# Heavy-chain replacements in an antibody Fv modelled against the toxin RelE

The surface covered by the binder lay where a strand near the N-terminus of the target met helical segments, and it mixed aliphatic side chains with lysines and other polar residues. The target was the addiction module toxin RelE from Mucilaginibacter, possibly a single domain of it, and the binder was an antibody Fv. All structures and outcomes described here came from prediction, and none was measured in a laboratory.

Target sequence: MYRLVVLKSAAEDIKESAKWYEEQKEGLGKRFKSQVLHKLNNVQRNPLLYAVKFSEQFRFAQVDVFPFLIVFEIVGDEVRVNSVFHTSRNPSRF

Starting Fv: VH: QVQLVQSGAEVRKPGASVKVSCKASGDTFNTYEISWVRQAPGQGLEWMGSIVVFIDTTAYAQKFQGRVTITADESTSTAYMELSSLRSEDTAIYYCARAGVFTKAGSSWGKGTLVTVSS VL: DIQMTQSPSTLSASIGDRVTITCRASEGVSTDLAWYQQKPGKAPKLLIYKASTLQSGAPSRFSGSGSGTDFTLTISSLQPDDFATYYCQQTFTDRLTFGGGTKLEIK

Structure prediction before any mutation:
């Protein structure tokens, strides 16, 4: 069983994007947060289902419905979430 | 091992407000849900509300909607519950509990804060 | 909000007995149900989550079963430390609710 760790950078990514979506339409930010939580649950349960994609350590999970990627790594018994960013942005900024 | 340290006992008059704090030890405060549960003398457990810290999302029991506000400060690893418009029936022990965001079950509990509302 | 009904409200049993406590939800809650133990003057202690998963550090004589609306907590062989009040809680919705409690007393 892996322990979920959401780094401050990822938490801020989620809050900022959720705020932007809520400004576009009432309730959309809430829906975004819900989809992020759903994917984080899947990642935490089965992180090895997501292949290593970057720097031989980072794995990507696609947020459902929204064009966002969750970037995480496995460190011991932890799933460490580093960032959550829009798929049209450059992923190298971790 | 998470420890939850709650603020000390409070005495209030009817109509006032009270704010109870819950400080968590550990390095992953933001990855948890903090729930508030009260227990009046001789009564059962009553869930009041919760906050999922890293996304700042709250939920409140219908009974307390409009009177309870739950917040968290990540920089101090502290959650707060404020109950307004106090009545004598709000006299209770108020617990904070740490839960996993997906299981929602309280796996670690504070020792409780006695709030007494009397005229 | 979902109502949780526990039965019995009080149960008397002897050391060594097999004890069963039930919890019924007013609506289906899948397997999202927790069981807690509380002793007088103490905070509740989690025993079971997700209906049947034993919490780390909880004694193996405790087990949980059920899904949907009907759930049970079982103590296979009652020990002196088990005399307490037990609560179920649905964890299915974002507005959690507790059962009314079952006080387990020594016979």
């Amino acid at each position: 069983m892996y322990r979920l760790v959401v780094l401050k950078s990822a938490a801020e990514d989620i809050k900022e994007s959720a705020k932007w979506y809520e400004e576009q339409k009432e309730g959309l930010g809430k829906r975004f947060k819900s989809q992020v939580l759903h994917k984080l649950n899947n990642v935490q349960r089965n992180p090895l289902l997501y292949a290593v994609k970057f720097s031989e350590q980072f794995r990507f999970a696609q947020v459902d419905v929204f064009p966002f990627l969750i970037v995480f790594e496995i460190v011991g018994d932890e799933v460490r979430v580093n960032s959550v960013f829009h798929t049209s942005r450059n992923p190298s900024r971790f | 091992q998470v420890q939850l340290v709650q603020s000390g006992a409070e005495v209030r008059k009817p109509g006032a407000s009270v704010k109870v704090s819950c400080k968590a030890s550990g390095d992953t405060f933001n990855t948890y849900e903090i729930s508030w549960v009260r227990q009046a003398p001789g009564q059962g457990l009553e869930w009041m509300g919760s906050i999922v810290v890293f996304i700042d999302t709250t939920a409140y029991a219908q009974k307390f909607q409009g009177r309870v506000t739950i917040t968290a400060d990540e920089s101090t690893s502290t959650a707060y519950m404020e109950l307004s418009s106090l009545r004598s029936e709000d006299t209770a022990i108020y617990y904070c509990a740490r839960a996993g965001v997906f299981t929602k079950a309280g796996s670690s509990w504070g020792k409780g804060t006695l709030v007494t509302v009397s005229s | 909000d979902i109502q949780m009904t526990q039965s019995p409200s009080t149960l008397s049993a002897s050391i060594g007995d097999r004890v069963t406590i039930t919890c019924r939800a007013s609506e289906g809650v899948s397997t999202d149900l927790a069981w807690y133990q509380q002793k007088p003057g103490k905070a509740p202690k989690l025993l079971i989550y997700k209906a049947s998963t034993l919490q780390s550090g909880a004694p193996s004589r405790f087990s949980g079963s059920g899904s949907g609306t009907d759930f049970t907590l079982t103590i296979s062989s009652l020990q002196p430390d088990d005399f307490a009040t037990y609560y179920c809680q649905q964890t299915f919705t974002d507005r959690l609710t507790f059962g009314g409690g079952t006080k387990l007393e020594i016979k």

Residues were numbered sequentially along each chain, without an antibody numbering scheme. Each mutant was made from and compared with the reference, the best design up to that point.

## Arginine in place of heavy-chain Ile55

The mutant carried arginine in place of heavy-chain Ile55, a CDR-H2 residue that lay against target Ile14, Lys33 and Leu37 and hydrogen-bonded to Lys33 through the backbone. Predicted binding was greatly reduced, and the starting design remained the reference. No reliable binding mode emerged. A long cationic side chain probably suited neither the aliphatic patch nor the lysine beside it.

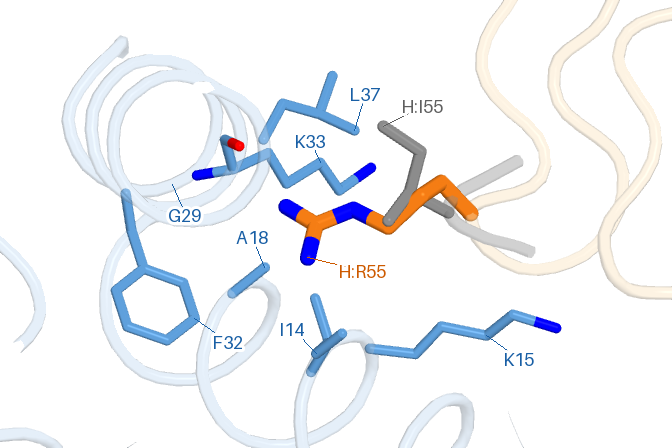
Arginine (orange) in place of heavy-chain Ile55 (gray), overlaid on the reference pose, with target residues including Ile14, Lys33 and Leu37 in blue. Dashes in these pictures mark polar contacts in a single prediction; a bond that most other predictions lack is treated as absent in the text.

## Lysine in place of heavy-chain Ile55

Lysine was next put in place of heavy-chain Ile55, against the same target Ile14, Lys33 and Leu37. This mutant scored far below the reference and was set aside. It too could not be placed with confidence. Lysine lacks the broad guanidinium group of arginine, so the likely problem was what the two shared: a flexible, charged chain where a compact hydrophobic one had fitted.

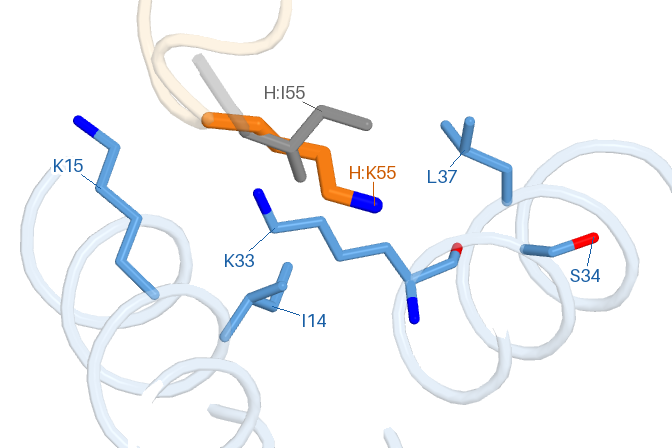
Lysine in place of heavy-chain Ile55, overlaid on the reference pose near target Ile14, Lys33 and Leu37.

## Tryptophan in place of heavy-chain Phe54

Tryptophan was introduced in place of heavy-chain Phe54, whose ring in CDR-H2 rested on target Val6, Ile14, Leu37 and Leu40. The mutant was expected to be a much weaker binder and was dropped. Its position on the target was uncertain. Although aromaticity was preserved, the larger indole may not have fitted the space between strand and helices.

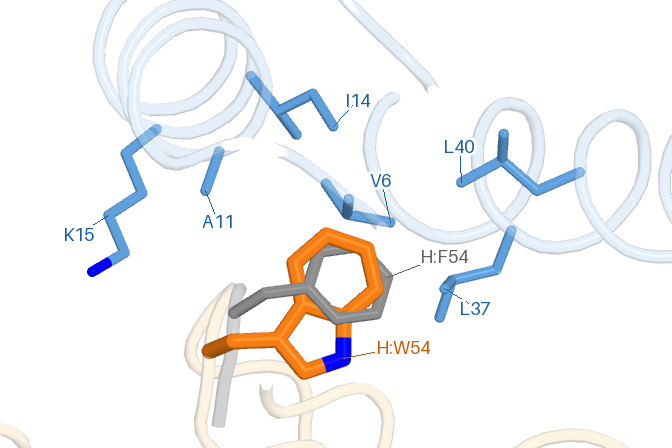
Tryptophan in place of heavy-chain Phe54, with target Val6, Ile14, Leu37 and Leu40.

## Isoleucine, tryptophan and threonine in place of heavy-chain Thr31, Thr58 and Ala59

This heavy-chain mutant combined isoleucine in place of Thr31, tryptophan in place of Thr58 and threonine in place of Ala59. Thr31, in CDR-H1, had touched target Val5 and Val6, whereas the other two, in CDR-H2, had made no consistent contact. The modelled interface improved, and the mutant became the reference.

Heavy-chain Ile31 packed against target Val6, while Thr59 and the backbone of Trp58 hydrogen-bonded to target Lys30. Heavy-chain Phe29 now reached target Arg3, and heavy-chain Asp56 and Thr57 engaged target Lys33 by a backbone hydrogen bond and by packing, respectively. Meanwhile heavy-chain Phe54 left target Ile14 and Leu40, and a salt bridge from heavy-chain Glu74 to target Lys15 disappeared. Broader contact with the helix bearing Lys30 and Lys33 may have outweighed these losses, but no single replacement could be credited.

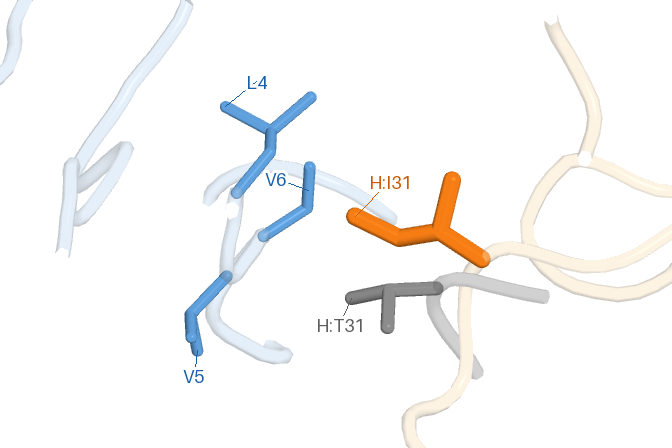
Isoleucine in place of heavy-chain Thr31, with target Leu4, Val5 and Val6.

## Tyrosine, valine and aspartate in place of heavy-chain Phe29, Ile31 and Phe54

The heavy chain received tyrosine in place of Phe29, valine in place of Ile31 and aspartate in place of Phe54. The original residues had contacted target Arg3, Val6, and both Val6 and Leu37, respectively. Computed binding went down sharply, and none of the replacements was kept. No dependable complex was obtained. A carboxylate on a hydrophobic patch was the most plausible cause, although its effect was not isolated.

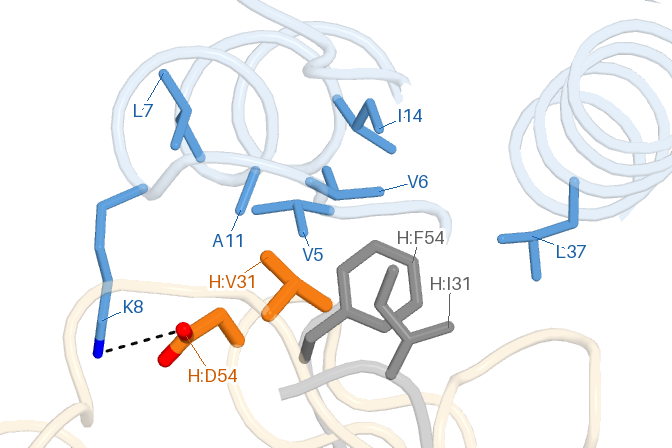
Aspartate in place of heavy-chain Phe54 and valine in place of heavy-chain Ile31, near target Val6, Ala11, Ile14 and Leu37.

## Methionine, tryptophan and proline in place of heavy-chain Phe54, Asp56 and Thr57

CDR-H2 was given methionine in place of heavy-chain Phe54, tryptophan in place of Asp56 and proline in place of Thr57. The phenylalanine had covered target Val6 and Leu37, and the other two had engaged target Lys33. The mutant scored far below the reference, which was retained. The prediction settled on no trustworthy arrangement. Loss of the ring, added bulk or a proline-constrained backbone could each have disturbed the loop.

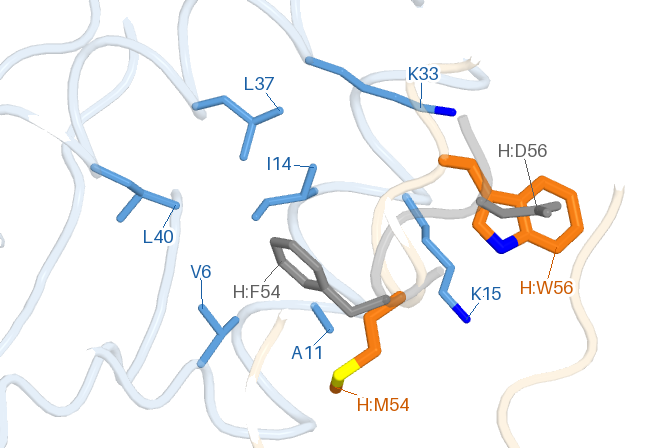
Methionine in place of heavy-chain Phe54 and tryptophan in place of heavy-chain Asp56, near target Val6, Lys33 and Leu37.

## Aspartate in place of heavy-chain Thr57

Aspartate was placed alone in place of heavy-chain Thr57, which had leaned on target Lys33. Predicted binding was reduced, so the reference stood. The aspartate formed a salt bridge with target Lys33 and touched Lys15, but the Fv shifted and heavy-chain Phe29 lost target Arg3. The charge pair apparently did not compensate for the displacement.

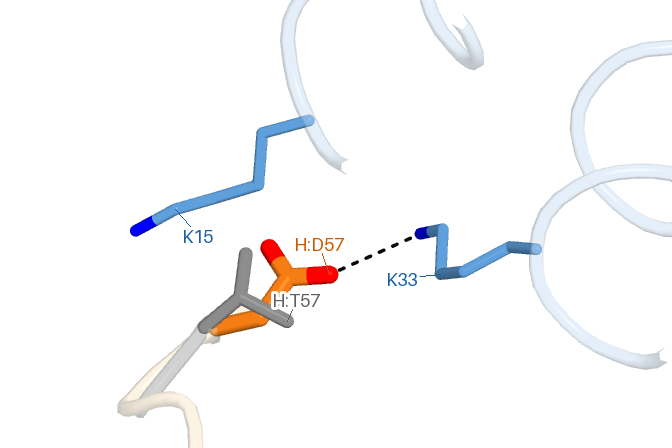
Aspartate in place of heavy-chain Thr57, with the reference overlaid on the mutant pose beside target Lys15 and Lys33.

## Histidine in place of heavy-chain Phe29

In CDR-H1, histidine was introduced in place of heavy-chain Phe29, which had packed against target Arg3. The mutant was expected to be a stronger binder and was adopted as the reference. The histidine only grazed target Arg3 and Leu4, while heavy-chain Val52 gained contact with target Leu37. A smaller, more polar ring may have let the Fv settle better, though the contacts did not clearly explain the gain.

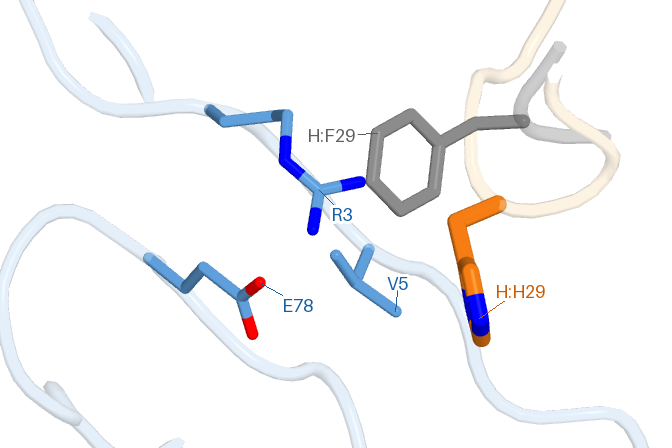
Histidine in place of heavy-chain Phe29, with target Arg3, Val5 and Glu78.

## Aspartate in place of heavy-chain Thr57, with His29 present

Aspartate in place of heavy-chain Thr57, still a neighbour of target Lys33, was now examined in the design carrying heavy-chain His29. Computed binding went up, and this mutant became the reference. The aspartate kept the packing against target Lys33 and formed its salt bridge with Lys30, while heavy-chain Asn30 gained a hydrogen bond to the backbone of target Val6. The two backgrounds differed only at heavy-chain position 29, which suggested that the value of the charge depended on how the rest of the Fv was seated.

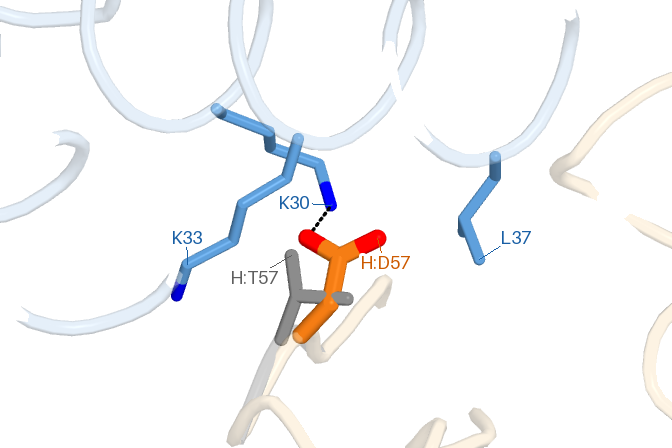
Aspartate in place of heavy-chain Thr57, with target Lys30, Lys33 and Leu37.

## Serine in place of heavy-chain Phe102

Serine was put in place of heavy-chain Phe102, the CDR-H3 residue that sat against target Leu4, Leu40, Asn41 and Gln44. The modelled interface deteriorated severely, and the replacement was rejected. The Fv moved, leaving the serine only brushing target Lys30, Ser34 and His38. Heavy-chain Ile55 picked up target Ala11, but heavy-chain His29 lost its hydrogen bond and packing with target Arg3, and heavy-chain Phe54 left target Val6. The large ring had probably anchored the whole arrangement.

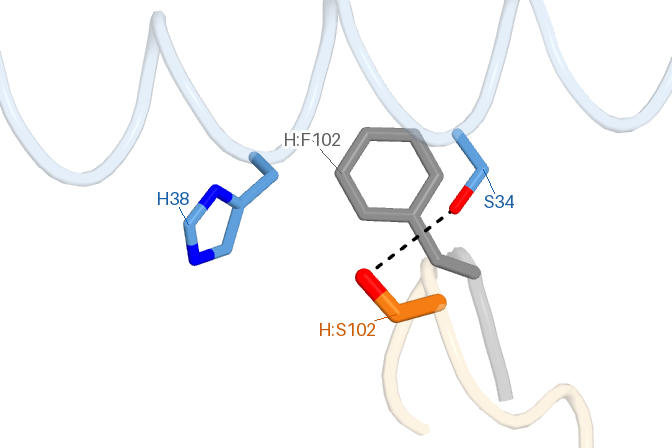
Serine in place of heavy-chain Phe102, with the reference overlaid on the mutant pose near target Ser34 and His38.

## Glycine, phenylalanine and glycine in place of heavy-chain Asp56, Trp58 and Phe102

This heavy-chain mutant had glycine in place of Asp56, phenylalanine in place of Trp58 and glycine in place of Phe102. The first two positions had made backbone hydrogen bonds to target Lys33 and Lys30, and the third had covered target Leu4, Leu40, Asn41 and Gln44. Predicted binding was greatly reduced, and the reference was unchanged. No credible placement was found. Removal of the CDR-H3 ring may have been enough, although glycine could also have loosened CDR-H2.

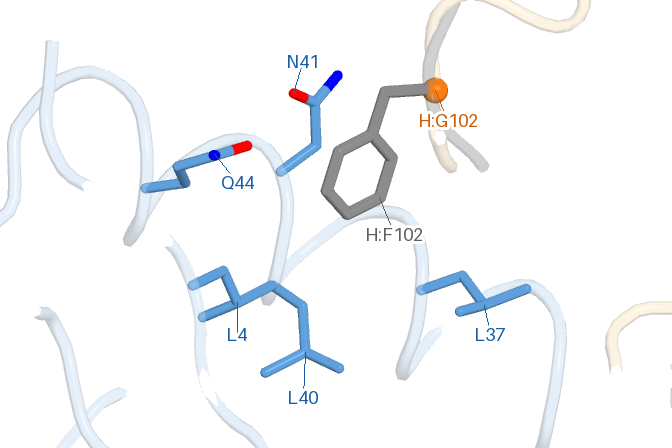
Glycine in place of heavy-chain Phe102, overlaid on the reference pose near target Leu4, Leu40, Asn41 and Gln44.

## Tyrosine in place of heavy-chain Phe54

Tyrosine in place of heavy-chain Phe54 added a hydroxyl to a ring that by then contacted target Val6, Ala11 and Leu37. The mutant scored below the reference and was not carried forward. The tyrosine made only glancing contact with target Ala11 and Lys15. Heavy-chain Asn30 hydrogen-bonded to the backbone of target Leu4 and heavy-chain Ile55 reached target Ala11, but Ile55 no longer packed on target Lys33, and heavy-chain His29 lost target Arg3. As with tryptophan, this nonpolar site seemed to accommodate a larger, more polar ring poorly.

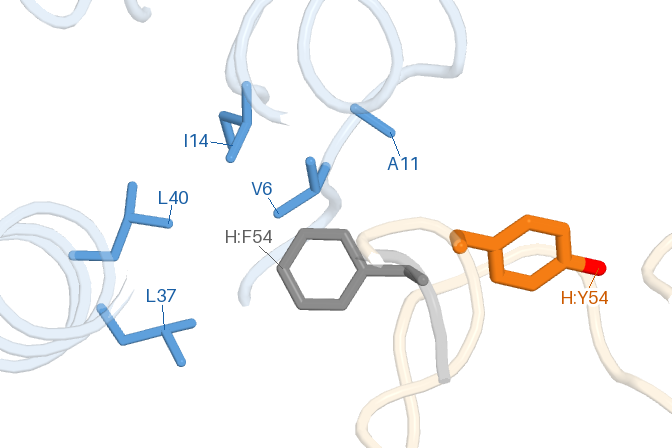
Tyrosine in place of heavy-chain Phe54, with target Val6, Ala11, Ile14 and Leu37.

## Proline, tyrosine and lysine in place of heavy-chain Ile55, Asp57 and Phe102

The heavy chain received proline in place of Ile55, tyrosine in place of Asp57 and lysine in place of Phe102. Ile55 had contacted target Ile14, Lys33 and Leu37, Asp57 had paired with target Lys30, and Phe102 had rested on the patch around target Leu4 and Leu40. The mutant was expected to be a far weaker binder and was discarded. Its binding mode could not be defined. Each replacement plausibly removed a useful interaction, but their shares could not be separated.

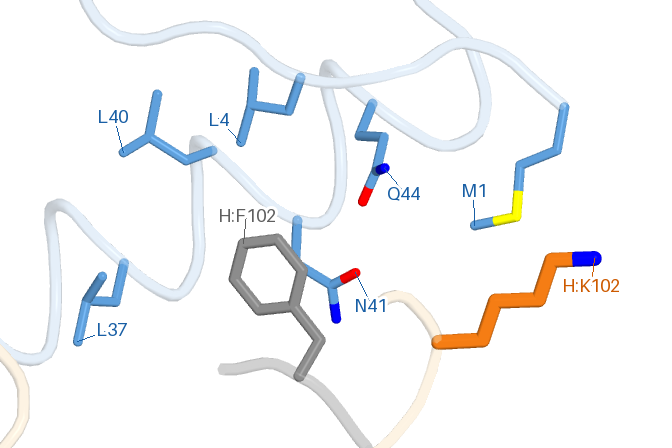
Lysine in place of heavy-chain Phe102, overlaid on the reference pose near target Leu4, Leu40, Asn41 and Gln44.

## Glycine in place of heavy-chain Phe102

Glycine in place of heavy-chain Phe102 was then examined alone, removing the side chain that met target Leu4, Leu40, Asn41 and Gln44. Computed binding went down steeply, and the reference was kept. In a shifted complex the glycine scarcely reached target Asn41, heavy-chain Phe54 came off target Val6 and Leu37, and heavy-chain His29 lost its hydrogen bond to target Arg3. This replacement therefore sufficed for a large predicted loss, probably because the other loops depended on the ring for their positioning.

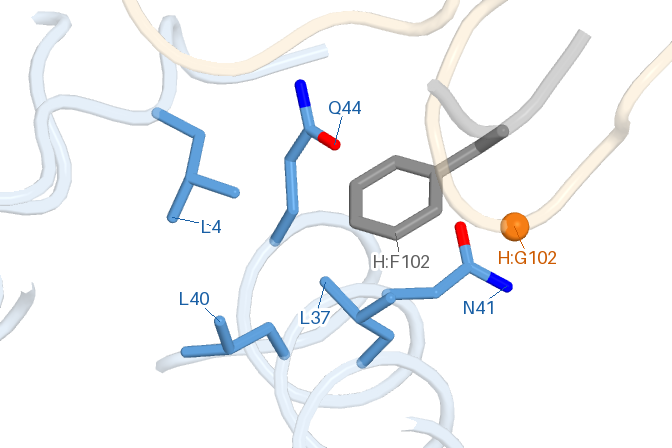
Glycine in place of heavy-chain Phe102, with target Leu4, Leu37, Leu40, Asn41 and Gln44.

## Asparagine in place of heavy-chain Phe102

Asparagine in place of heavy-chain Phe102 offered an amide to the same site, formed by target Leu4, Leu40, Asn41 and Gln44. The modelled interface deteriorated greatly, and the replacement was not retained. The Fv took a different orientation, with the asparagine in faint contact with target Lys30, Ser34 and His38. Despite its polar residues, the original site appeared to need a broad hydrophobic face.

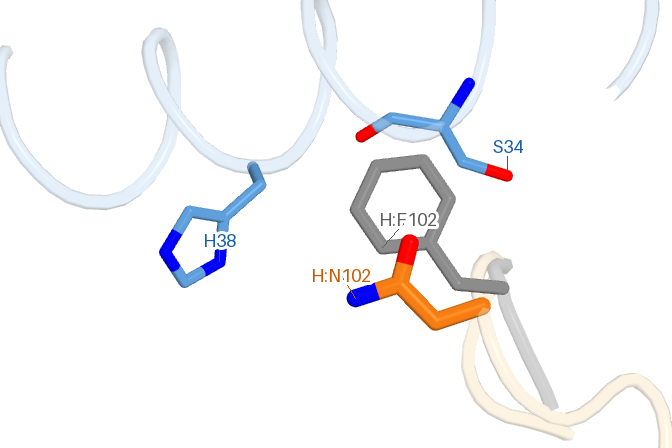
Asparagine in place of heavy-chain Phe102, with the reference overlaid on the mutant pose near target Ser34 and His38.

## The resulting design and the preferences of the target

The best design carried histidine in place of Phe29, isoleucine in place of Thr31, aspartate in place of Thr57, tryptophan in place of Thr58 and threonine in place of Ala59, all in the heavy chain. It scored far above the starting Fv, and its interface was predicted with confidence.

Final Fv: VH: QVQLVQSGAEVRKPGASVKVSCKASGDTHNIYEISWVRQAPGQGLEWMGSIVVFIDDWTYAQKFQGRVTITADESTSTAYMELSSLRSEDTAIYYCARAGVFTKAGSSWGKGTLVTVSS VL: DIQMTQSPSTLSASIGDRVTITCRASEGVSTDLAWYQQKPGKAPKLLIYKASTLQSGAPSRFSGSGSGTDFTLTISSLQPDDFATYYCQQTFTDRLTFGGGTKLEIK

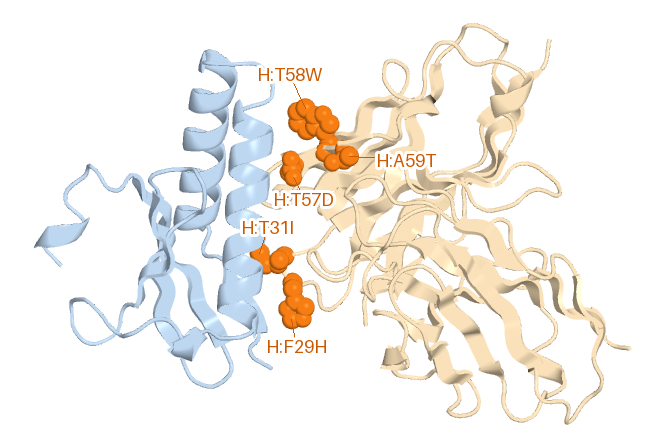
The whole final complex, with the target in pale blue, the binder in pale orange and side chains that differ from the start as orange spheres.

The predictions favored a hydrophobic core built on three heavy-chain residues: Phe54 on target Val6, Ala11 and Leu37, Ile55 on target Ile14, Lys33 and Leu37, and Phe102 on target Leu4, Leu40, Asn41 and Gln44. Heavy-chain Ile31 added nonpolar contact with target Val6, as did heavy-chain Val52 and Val101 with target Leu37. No light-chain residue figured among the contacts.

Around this core, the predictions favored polar partners. Heavy-chain His29 and Asn30 hydrogen-bonded to target Arg3 and the Val6 backbone, while heavy-chain residues 56 to 59 engaged target Lys30 and Lys33 through hydrogen bonds and an aspartate salt bridge. That aspartate helped only once His29 was present, and Ile31, Trp58 and Thr59 were supported only as a group. In the heavy chain, the predictions argued against positive charge at position 55, larger or more polar rings at position 54, and small or polar residues at position 102.